Mutating an antibody Fv against an ABM domain-containing protein

The starting design is an antibody Fv modelled against an ABM domain-containing protein from the Terrabacteria group.

Starting design: VH: DVQLQESGPSLVKPSQTLSLTCSVTGDSITNNYWSWIRKFPGNRLEYMGYVGPSGSTGYNPSLKSRISITRDTSKNQYYLDLNSVTTEDTATYYCANNLLEYWGQGTLVTVSA VL: DIVLTQSPATLSVTPGNSVSLSCRASQSIYGWLHWYQQKSHESPRLLIKAANELESGIPSRFSGSGSGTDFTLSINSVETEDFGMYFCQQGLYWPPTFGGGTKLEIK

Target: MFVRLVRFGFGTGKHAAAQALAAELVPAIGEQKGCNHVSFFGNEDDGEYGLVVHWETKADADAAAAVIQPRLQAGLAGNVQAFPHIHLFEVIESRP

Modelled complex:
């Protein structure tokens, strides 16, 4: 099992843009093969947002990235003020 | 009209801390992300890190235990501290917004005994 | 870290001719590539963001193309003010990284 963590900064005052992006991306990510869970999260007070996505396999996560990245790039355009942090982690331990 | 300007010493001795200030005019630093970048002799650029809202930071792993980026919103300034410098830290240091759309003029810092 | 390889290292051109500069990423960065110009004694200037979006105030003779791993900056009819260093930069995967640069010089 793998987790893709994405962090990005819109800065303050862009919560509506973050909500719109979440409404587009969460369903699209959830439809990808091997997606076990997806959460779009953020803190309006400091303008930091992110995604955490649980994947069955590394191959599923890699395949989904090719489909999702253009949508992420388009949705972030004009809104981000920081370079994103994107990492894929192998799950060491988890619990339902 | 946002402008950034670096200031600090041009010469630092090995093992000391390199400390620079970026003064921002034309906008408040409070709600945005602000970066440090350096250019080595030979034209190699390195993104060093940023400070963002609430003082959150992100650092290049190559610098992890040596770098600190802080801010003072009352002065509209943010700062670079690079600890334990060597001659390999000789570079021109730039401040910029985090998306690297507008940059300061740069300041050359030489690390020499 | 994502390695960006720029080629050629130096490109000599007569003003009026057109040139293309290459940037290759060590893995796909989709469209998350930016191009900068740096003239002697100046700070870097953003030319192209997101592979092909011309920055405001940049002459239309500059254009960018590519996606994935292979990207190109094109300068149609090089002018004398265009000579200097050109860098590509990716900001998709942490940390942001730069290419080694292409020097554009007068032939």
């Amino acid at each position: 099992m793998f987790v893709r963590l994405v962090r990005f900064g819109f800065g303050t005052g862009k919560h509506a843009a973050a909500q719109a992006l979440a409404a587009e991306l969460v369903p699209a990510i959830g439809e990808q093969k091997g997606c076990n869970h997806v959460s779009f999260f953020g803190n309006e007070d400091d303008g930091e947002y992110g995604l955490v996505v649980h994947w069955e396999t590394k191959a599923d996560a890699d395949a989904a990235a090719a489909v999702i990245q253009p949508r992420l790039q388009a949705g972030l355009a004009g809104n981000v003020q920081a370079f994103p942090h994107i990492h894929l982690f192998e799950v060491i331990e988890s619990r339902p | 009209d946002v402008q950034l300007q670096e200031s600090g010493p041009s010469l630092v001795k090995p093992s000391q801390t390199l400390s620079l200030t970026c003064s921002v005019t034309g906008d408040s630093i409070t709600n945005n992300y602000w970066s440090w970048i350096r250019k080595f002799p030979g034209n190699r650029l390195e993104y060093m890190g940023y400070v963002g809202p609430s003082g959150s930071t992100g650092y290049n792993p190559s610098l992890k235990s040596r770098i600190s980026i802080t801010r003072d919103t009352s002065k509209n300034q943010y700062y670079l501290d690079l600890n334990s410098v060597t001659t390999e830290d000789t570079a021109t240091y730039y401040c910029a917004n985090n998306l690297l759309e507008y940059w300061g003029q740069g300041t050359l810092v030489t690390v020499s005994a | 870290d994502i390695v960006l390889t720029q080629s050629p290292a130096t490109l000599s051109v007569t003003p009026g001719n057109s040139v293309s500069l290459s940037c290759r990423a060590s893995q796909s960065i989709y469209g998350w590539l930016h191009w900068y110009q740096q003239k002697s004694h100046e700070s870097p200037r953003l030319l192209i963001k997101a592979a092909n979006e011309l920055e405001s105030g940049i002459p239309s003779r500059f254009s960018g193309s590519g996606s994935g791993t292979d990207f190109t900056l094109s300068i149609n009819s090089v002018e004398t003010e265009d000579f200097g260093m050109y860098f590509c930069q990716q900001g998709l995967y942490w940390p942001p990284t730069f290419g080694g640069g292409t020097k554009l010089e007068i032939k």

Numbering runs sequentially along each chain. Antibody residues are marked VH or VL, and all others are the target's.

The Fv sits over the target loop holding Gln81, Ala82 and Phe83, with CDR-H3, CDR-L3 and framework VH Tyr47 gathered around Phe83. VH also hydrogen-bonds to Thr12, Gln81 and the strand residues Glu48 and His85, while CDR-L1 rests on the helical residues Gln69, Gln73 and Leu76. All structures and binding changes here are computed predictions, unconfirmed by measurement.

1. The first mutant combines VH Y33D/L100F with VL L92V. VH Tyr33 hydrogen-bonds to Glu48 and touches Gly9, Gln81 and Ala82; VH Leu100 meets Phe83; VL Leu92 meets Gln69 and Ile86. The combination is worth a look because it is predicted to impair binding severely. No reliable pose emerges. Placing aspartate beside Glu48 may cause repulsion, but the three effects cannot be separated.

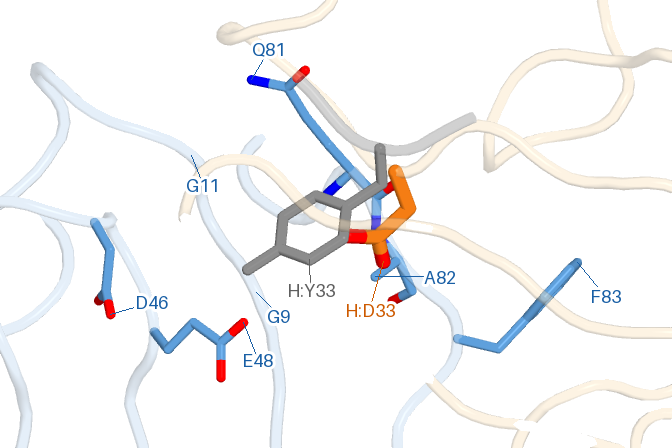
VH Y33D, laid onto the earlier pose near Gly9, Glu48, Gln81 and Ala82, with the old side chain gray, the new one orange and target residues blue. These views use one predicted model apiece and draw its polar contacts as dashes; the text goes by what most predictions agree on, which may be fewer bonds.

2. VL A51L enlarges a CDR-L2 alanine that has no stable target contact. This mutant probably binds about as strongly, and is not kept. The leucine also finds no lasting partner, which likely explains the result.

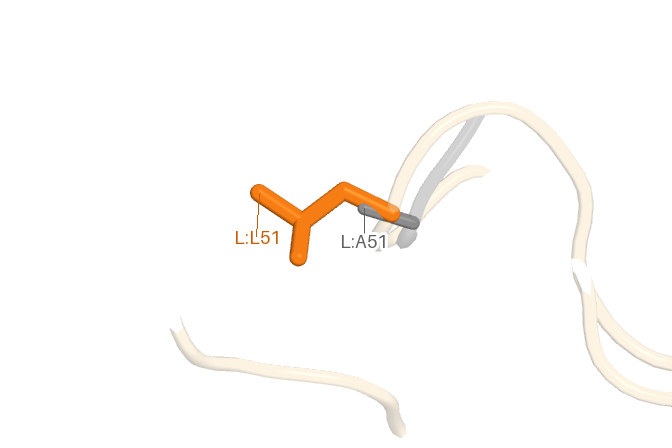
VL A51L, with no target residue close enough to draw.

3. VL E53R reverses the charge of another CDR-L2 residue without a steady contact. The predicted grip neither tightens nor loosens, so the working design stands. The arginine only grazes Ala77, and hydrogen bonds gained and lost across VH may cancel out.

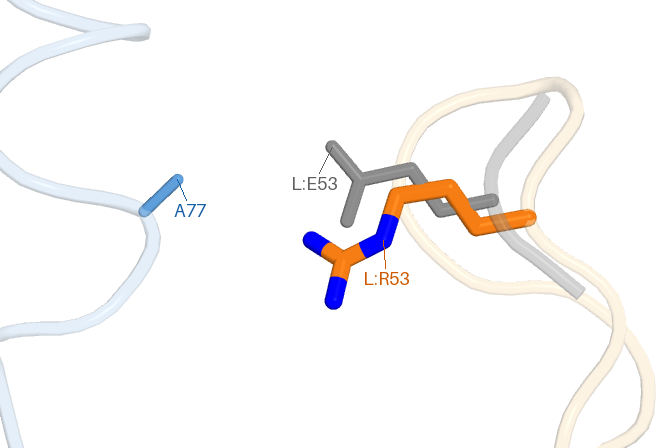
VL E53R beside Ala77.

4. VH L100Y replaces a CDR-H3 leucine lying against Phe83. My read of the prediction is a probable loss in affinity, so leucine stays. The tyrosine holds no target contact, and VH Asn31 loses its hydrogen bond to Thr12. The larger, more polar side chain may not fit beside Phe83.

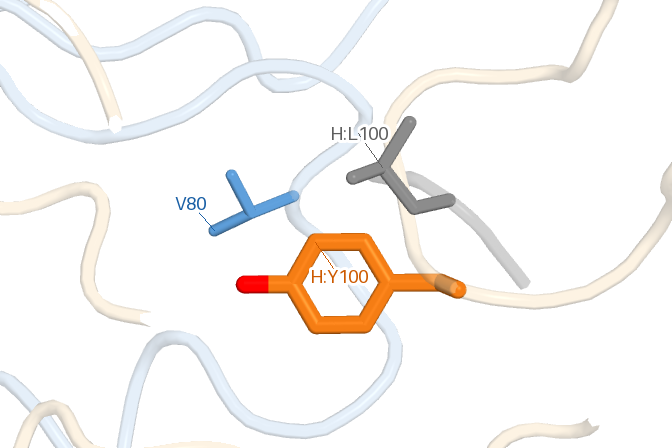
VH L100Y near Val80, with the old binder laid onto the new pose.

5. VL Y30W enlarges the CDR-L1 ring resting on Gln69. No real effect on affinity is expected, and tyrosine stays. Tryptophan reaches Ala65 as well as Gln69, but either ring seems to cover this surface adequately.

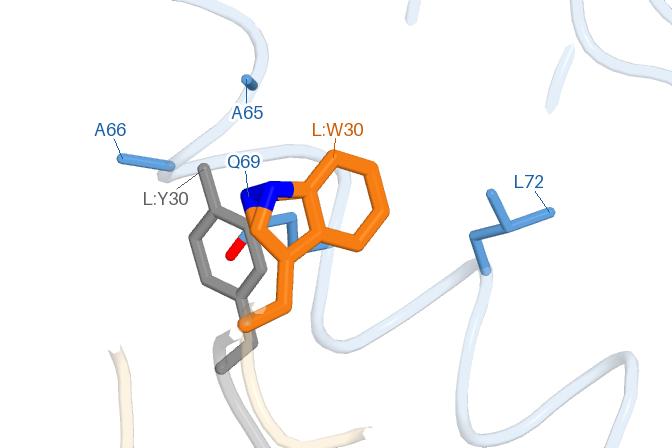
VL Y30W with Ala65, Ala66, Gln69 and Leu72.

6. VL L92F changes the CDR-L3 leucine touching Gln69 and Ile86. It is computed to be neutral for binding and is set aside. Phenylalanine keeps the same partners, so its extra bulk apparently adds little.

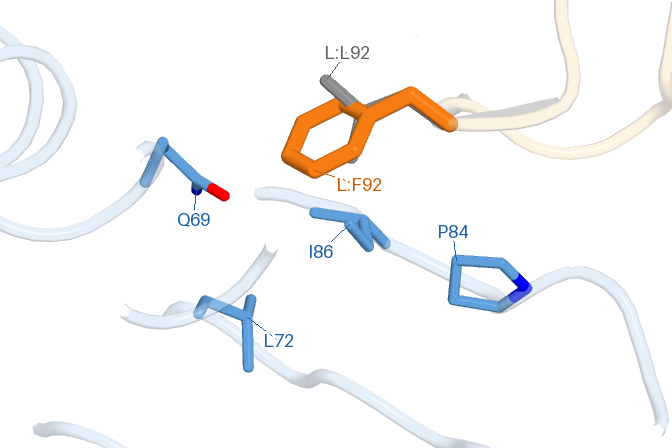
VL L92F among Gln69, Leu72, Pro84 and Ile86.

7. VH N32T alters a CDR-H1 asparagine that touches and hydrogen-bonds to Gln81. It deserves a look because it is predicted to improve binding, and it joins the working design. Threonine keeps the hydrogen bond, while new ones link the backbones of VH Asn31 and Thr12, and VH Asn98 to the Gln81 backbone. The branched side chain may steady the loop and align its neighbours.

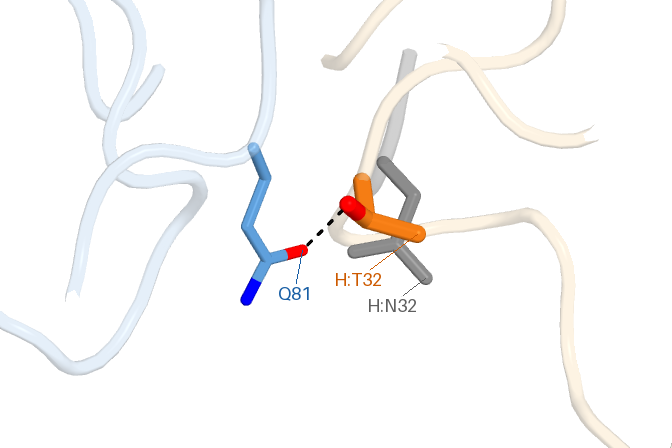
VH N32T beside Gln81.

8. VH N31Q comes with VL Q89W/P96L. VH Asn31 hydrogen-bonds to Thr12, and both VL residues touch Phr83. The mutant is predicted to bind far less strongly and is dropped. Each new residue keeps its partner, but the backbone bond to Thr12 disappears, as do the VH Tyr47 contact with Phe83 and the VH Tyr50 hydrogen bond to His85. Crowding around Phe83 is plausible, though no mutation is isolated.

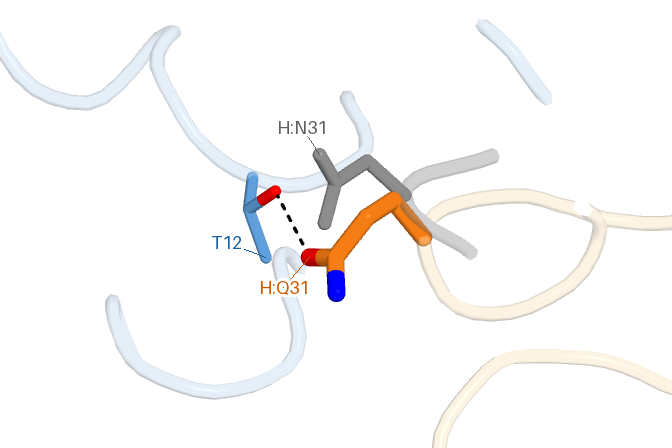
VH N31Q beside Thr12.

9. VL G91L adds a side chain to a CDR-L3 glycine that just brushes Phr83 and Pro84. The modelled grip loosens, so glycine stays. The leucine reaches Phr83, but VH Leu99 loses its own contact there, suggesting competition for limited space.

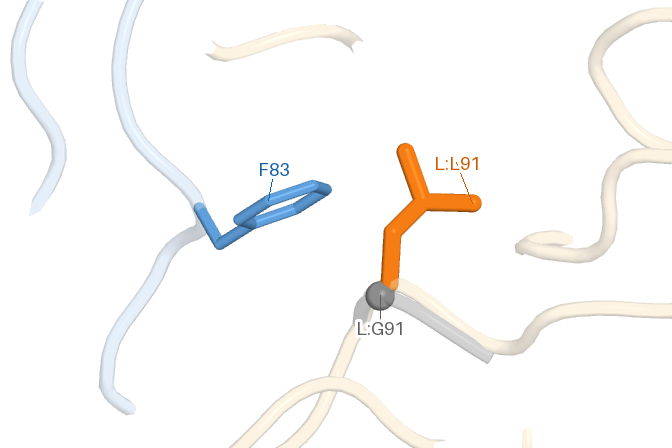
VL G91L beside Phe83.

10. VH T32Y/N98D comes with VL Y30W. VH Thr32 and VH Asn98 hydrogen-bond to Gln81, and VL Tyr30 now covers Ala65, Ala66 and Gln69. I read this as a predicted loss in affinity, and the working design stands. The new tyrosine touches Gln81 without bonding, the aspartate bonds to the Phe83 backbone instead, and the backbone link to Thr12 goes. Since VL Y30W alone was neutral earlier, the VH pair is the likelier cause.

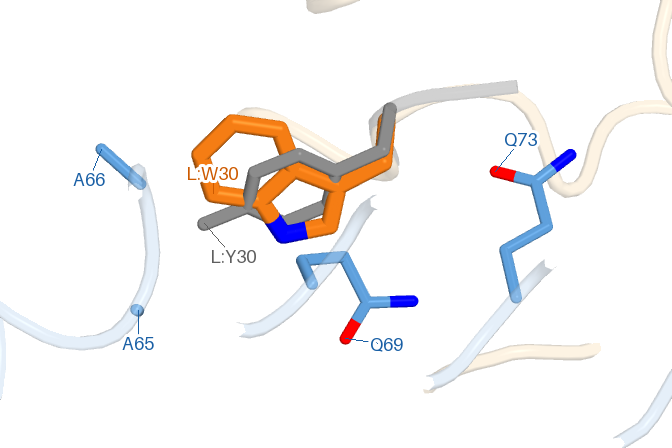
VL Y30W with Ala65, Ala66, Gln69 and Gln73.

11. VH L99M comes with VL A50P/A51L. In CDR-H3, VH Leu99 touches Gln81 and Phe83; in CDR-L2, VL Ala50 grazes Gln73 and VL Ala51 has no steady partner. The expected effect on affinity is strongly beneficial, and all three enter the working design. Methionine adds Val80, which VL Trp32 also reaches as it leaves Pro84. VL Leu51 meets Gln73, and the VL Ile29 backbone hydrogen-bonds to that residue. The proline has no stable contact but may reposition the leucine, which was neutral alone. Credit belongs to the set.

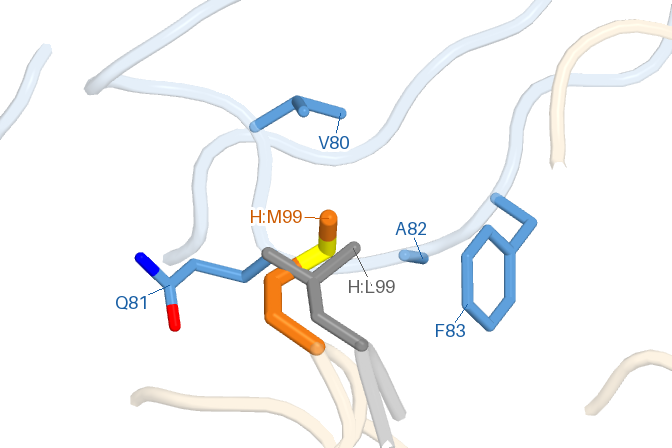
VH L99M with Val80, Gln81, Ala82 and Phe83.

12. VL Y93T shortens a CDR-L3 residue resting on Ile86. It is computed to be unfavorable for binding and is dropped. Threonine seems too short to reach that hydrophobic strand residue, and neighbouring VL Leu92 loses Gln69.

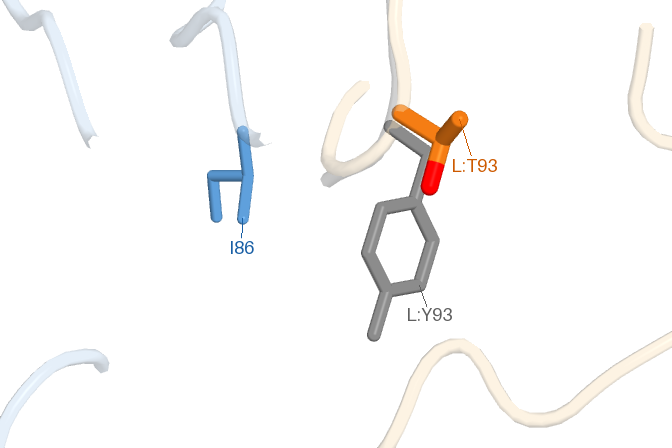
VL Y93T near Ile86.

13. VL Y30N swaps the ring over Ala65, Ala66 and Gln69 for a small amide. It merits a look because it is predicted to impair binding; tyrosine stays. Asparagine retains only Gln69, and the hydrogen bonds from VL Ile29 to Gln73 and VH Asn98 to Gln81 vanish. The small helical alanines probably need a broad side chain to cover them.

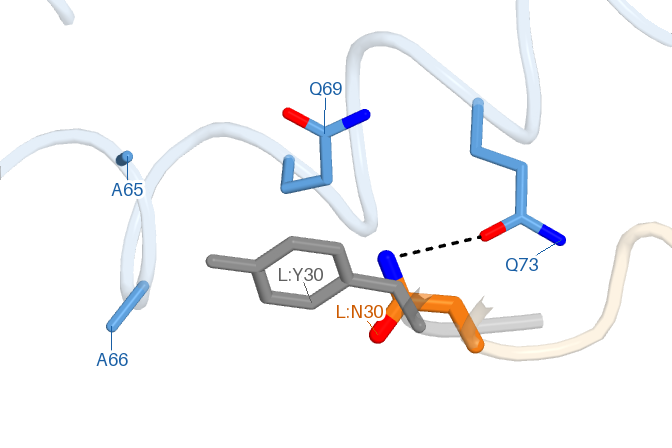
VL Y30N with Ala65, Ala66, Gln69 and Gln73.

14. VL G91L returns in the updated working design, where the glycine still skims Phe83 and Pro84. The mutant is expected to bind far less strongly and is discarded. Leucine again meets Phe83, but despite some new contacts elsewhere, VH Tyr50 and VH Ser56 lose their hydrogen bonds to His85 and Glu48. In both backgrounds, bulk here appears to displace VH contacts.

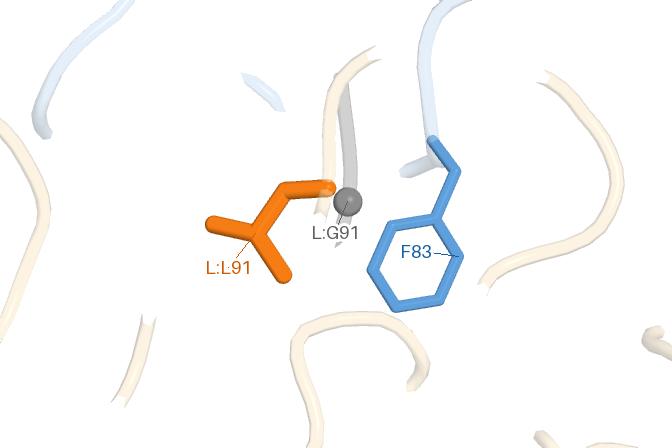
VL G91L next to Phe83.

15. VH N98L/L100I comes with VL I29P. VH Asn98 bonds to the Gln81 backbone, VH Leu100 touches Phe83, and the VL Ile29 backbone bonds to Gln73. The predicted grip loosens greatly, and none is kept. The pose is too uncertain for contacts to explain this, although leucine lacks asparagine's hydrogen-bonding amide and proline could distort CDR-L1.

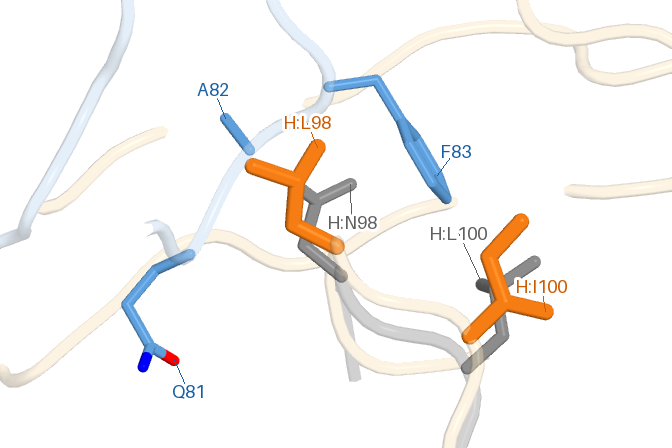
VH N98L/L100I, laid onto the earlier pose beside Gln81, Ala82 and Phe83.

16. VH Y33F comes with VL Y30A/L92V. VH Tyr33 hydrogen-bonds to Glu48, VL Tyr30 covers Ala65, Ala66 and Gln69, and VL Leu92 spans Gln69 and Ile86. My read is a large predicted loss in affinity, so the working design stands. Phenylalanine preserves the packing but lacks the hydroxyl for Glu48, alanine keeps only Gln69, and valine makes only glancing contacts. These losses probably add up, in unknown shares.

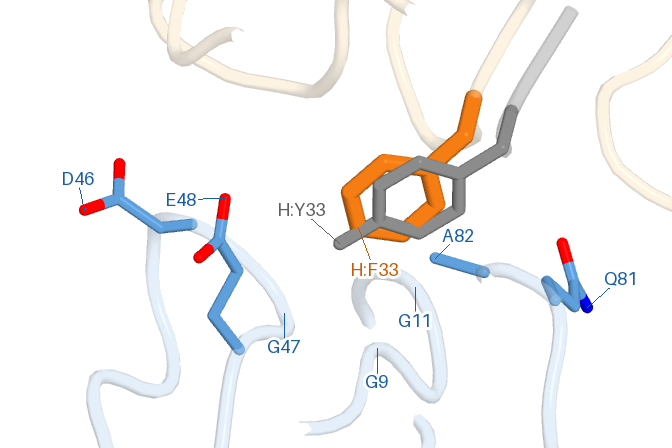
VH Y33F with Gly9, Glu48, Gln81 and Ala82.

17. VL Y30S puts a small polar residue in place of the ring over Ala65, Ala66 and Gln69. The expected effect on affinity is detrimental, and tyrosine stays. Serine hydrogen-bonds to Gln73 and VL Tyr93 to Gln69, but the alanine contacts and the VL Ile29 bond to Gln73 are lost. The new bonds apparently cannot replace aromatic coverage.

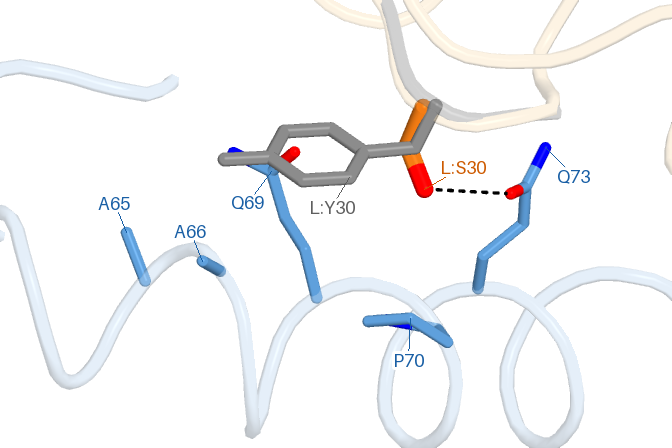
VL Y30S with Ala65, Ala66, Gln69 and Gln73.

The best design overall is mutant 11, which carries VH N32T/L99M and VL A50P/A51L. Its interface is modelled with confidence, and it is predicted to bind far better than the start.

Final design: VH: DVQLQESGPSLVKPSQTLSLTCSVTGDSITNTYWSWIRKFPGNRLEYMGYVGPSGSTGYNPSLKSRISITRDTSKNQYYLDLNSVTTEDTATYYCANNMLEYWGQGTLVTVSA VL: DIVLTQSPATLSVTPGNSVSLSCRASQSIYGWLHWYQQKSHESPRLLIKPLNELESGIPSRFSGSGSGTDFTLSINSVETEDFGMYFCQQGLYWPPTFGGGTKLEIK

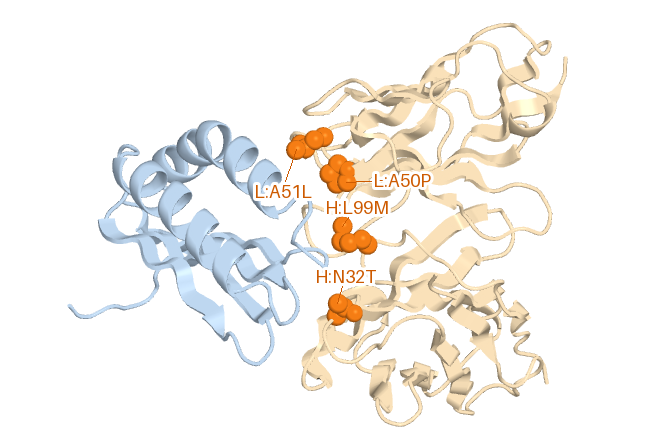
The final complex, with the target pale blue, the binder pale orange and side chains that differ from the start as orange spheres.

Against this target, the predictions favor a binder that encloses Phe83 without crowding it. Keep leucine at VH 100 and glycine at VL 91, and be wary of enlarging VL Gln89 and VL Pro96 together. Flexible, hydrophobic VH Met99 is favored as a set with VL Pro50 and VL Leu51, extending contact to Val80 and reinforcing it at Gln73.

Around Gln81 and Thr12, the models prefer compact polar residues: VH Asn31, VH Thr32 and VH Asn98. They also retain the hydroxyls of VH Tyr33 and VH Ser56 facing Glu48, and VH Tyr50 facing His85, although none of these three is tested alone. The helical patch favors an aromatic ring at VL 30, while Ile86 is suited by tyrosine at VL 93 and leucine or phenylalanine at VL 92. Avoid trading these rings for small polar residues, or adding a contact that displaces existing ones.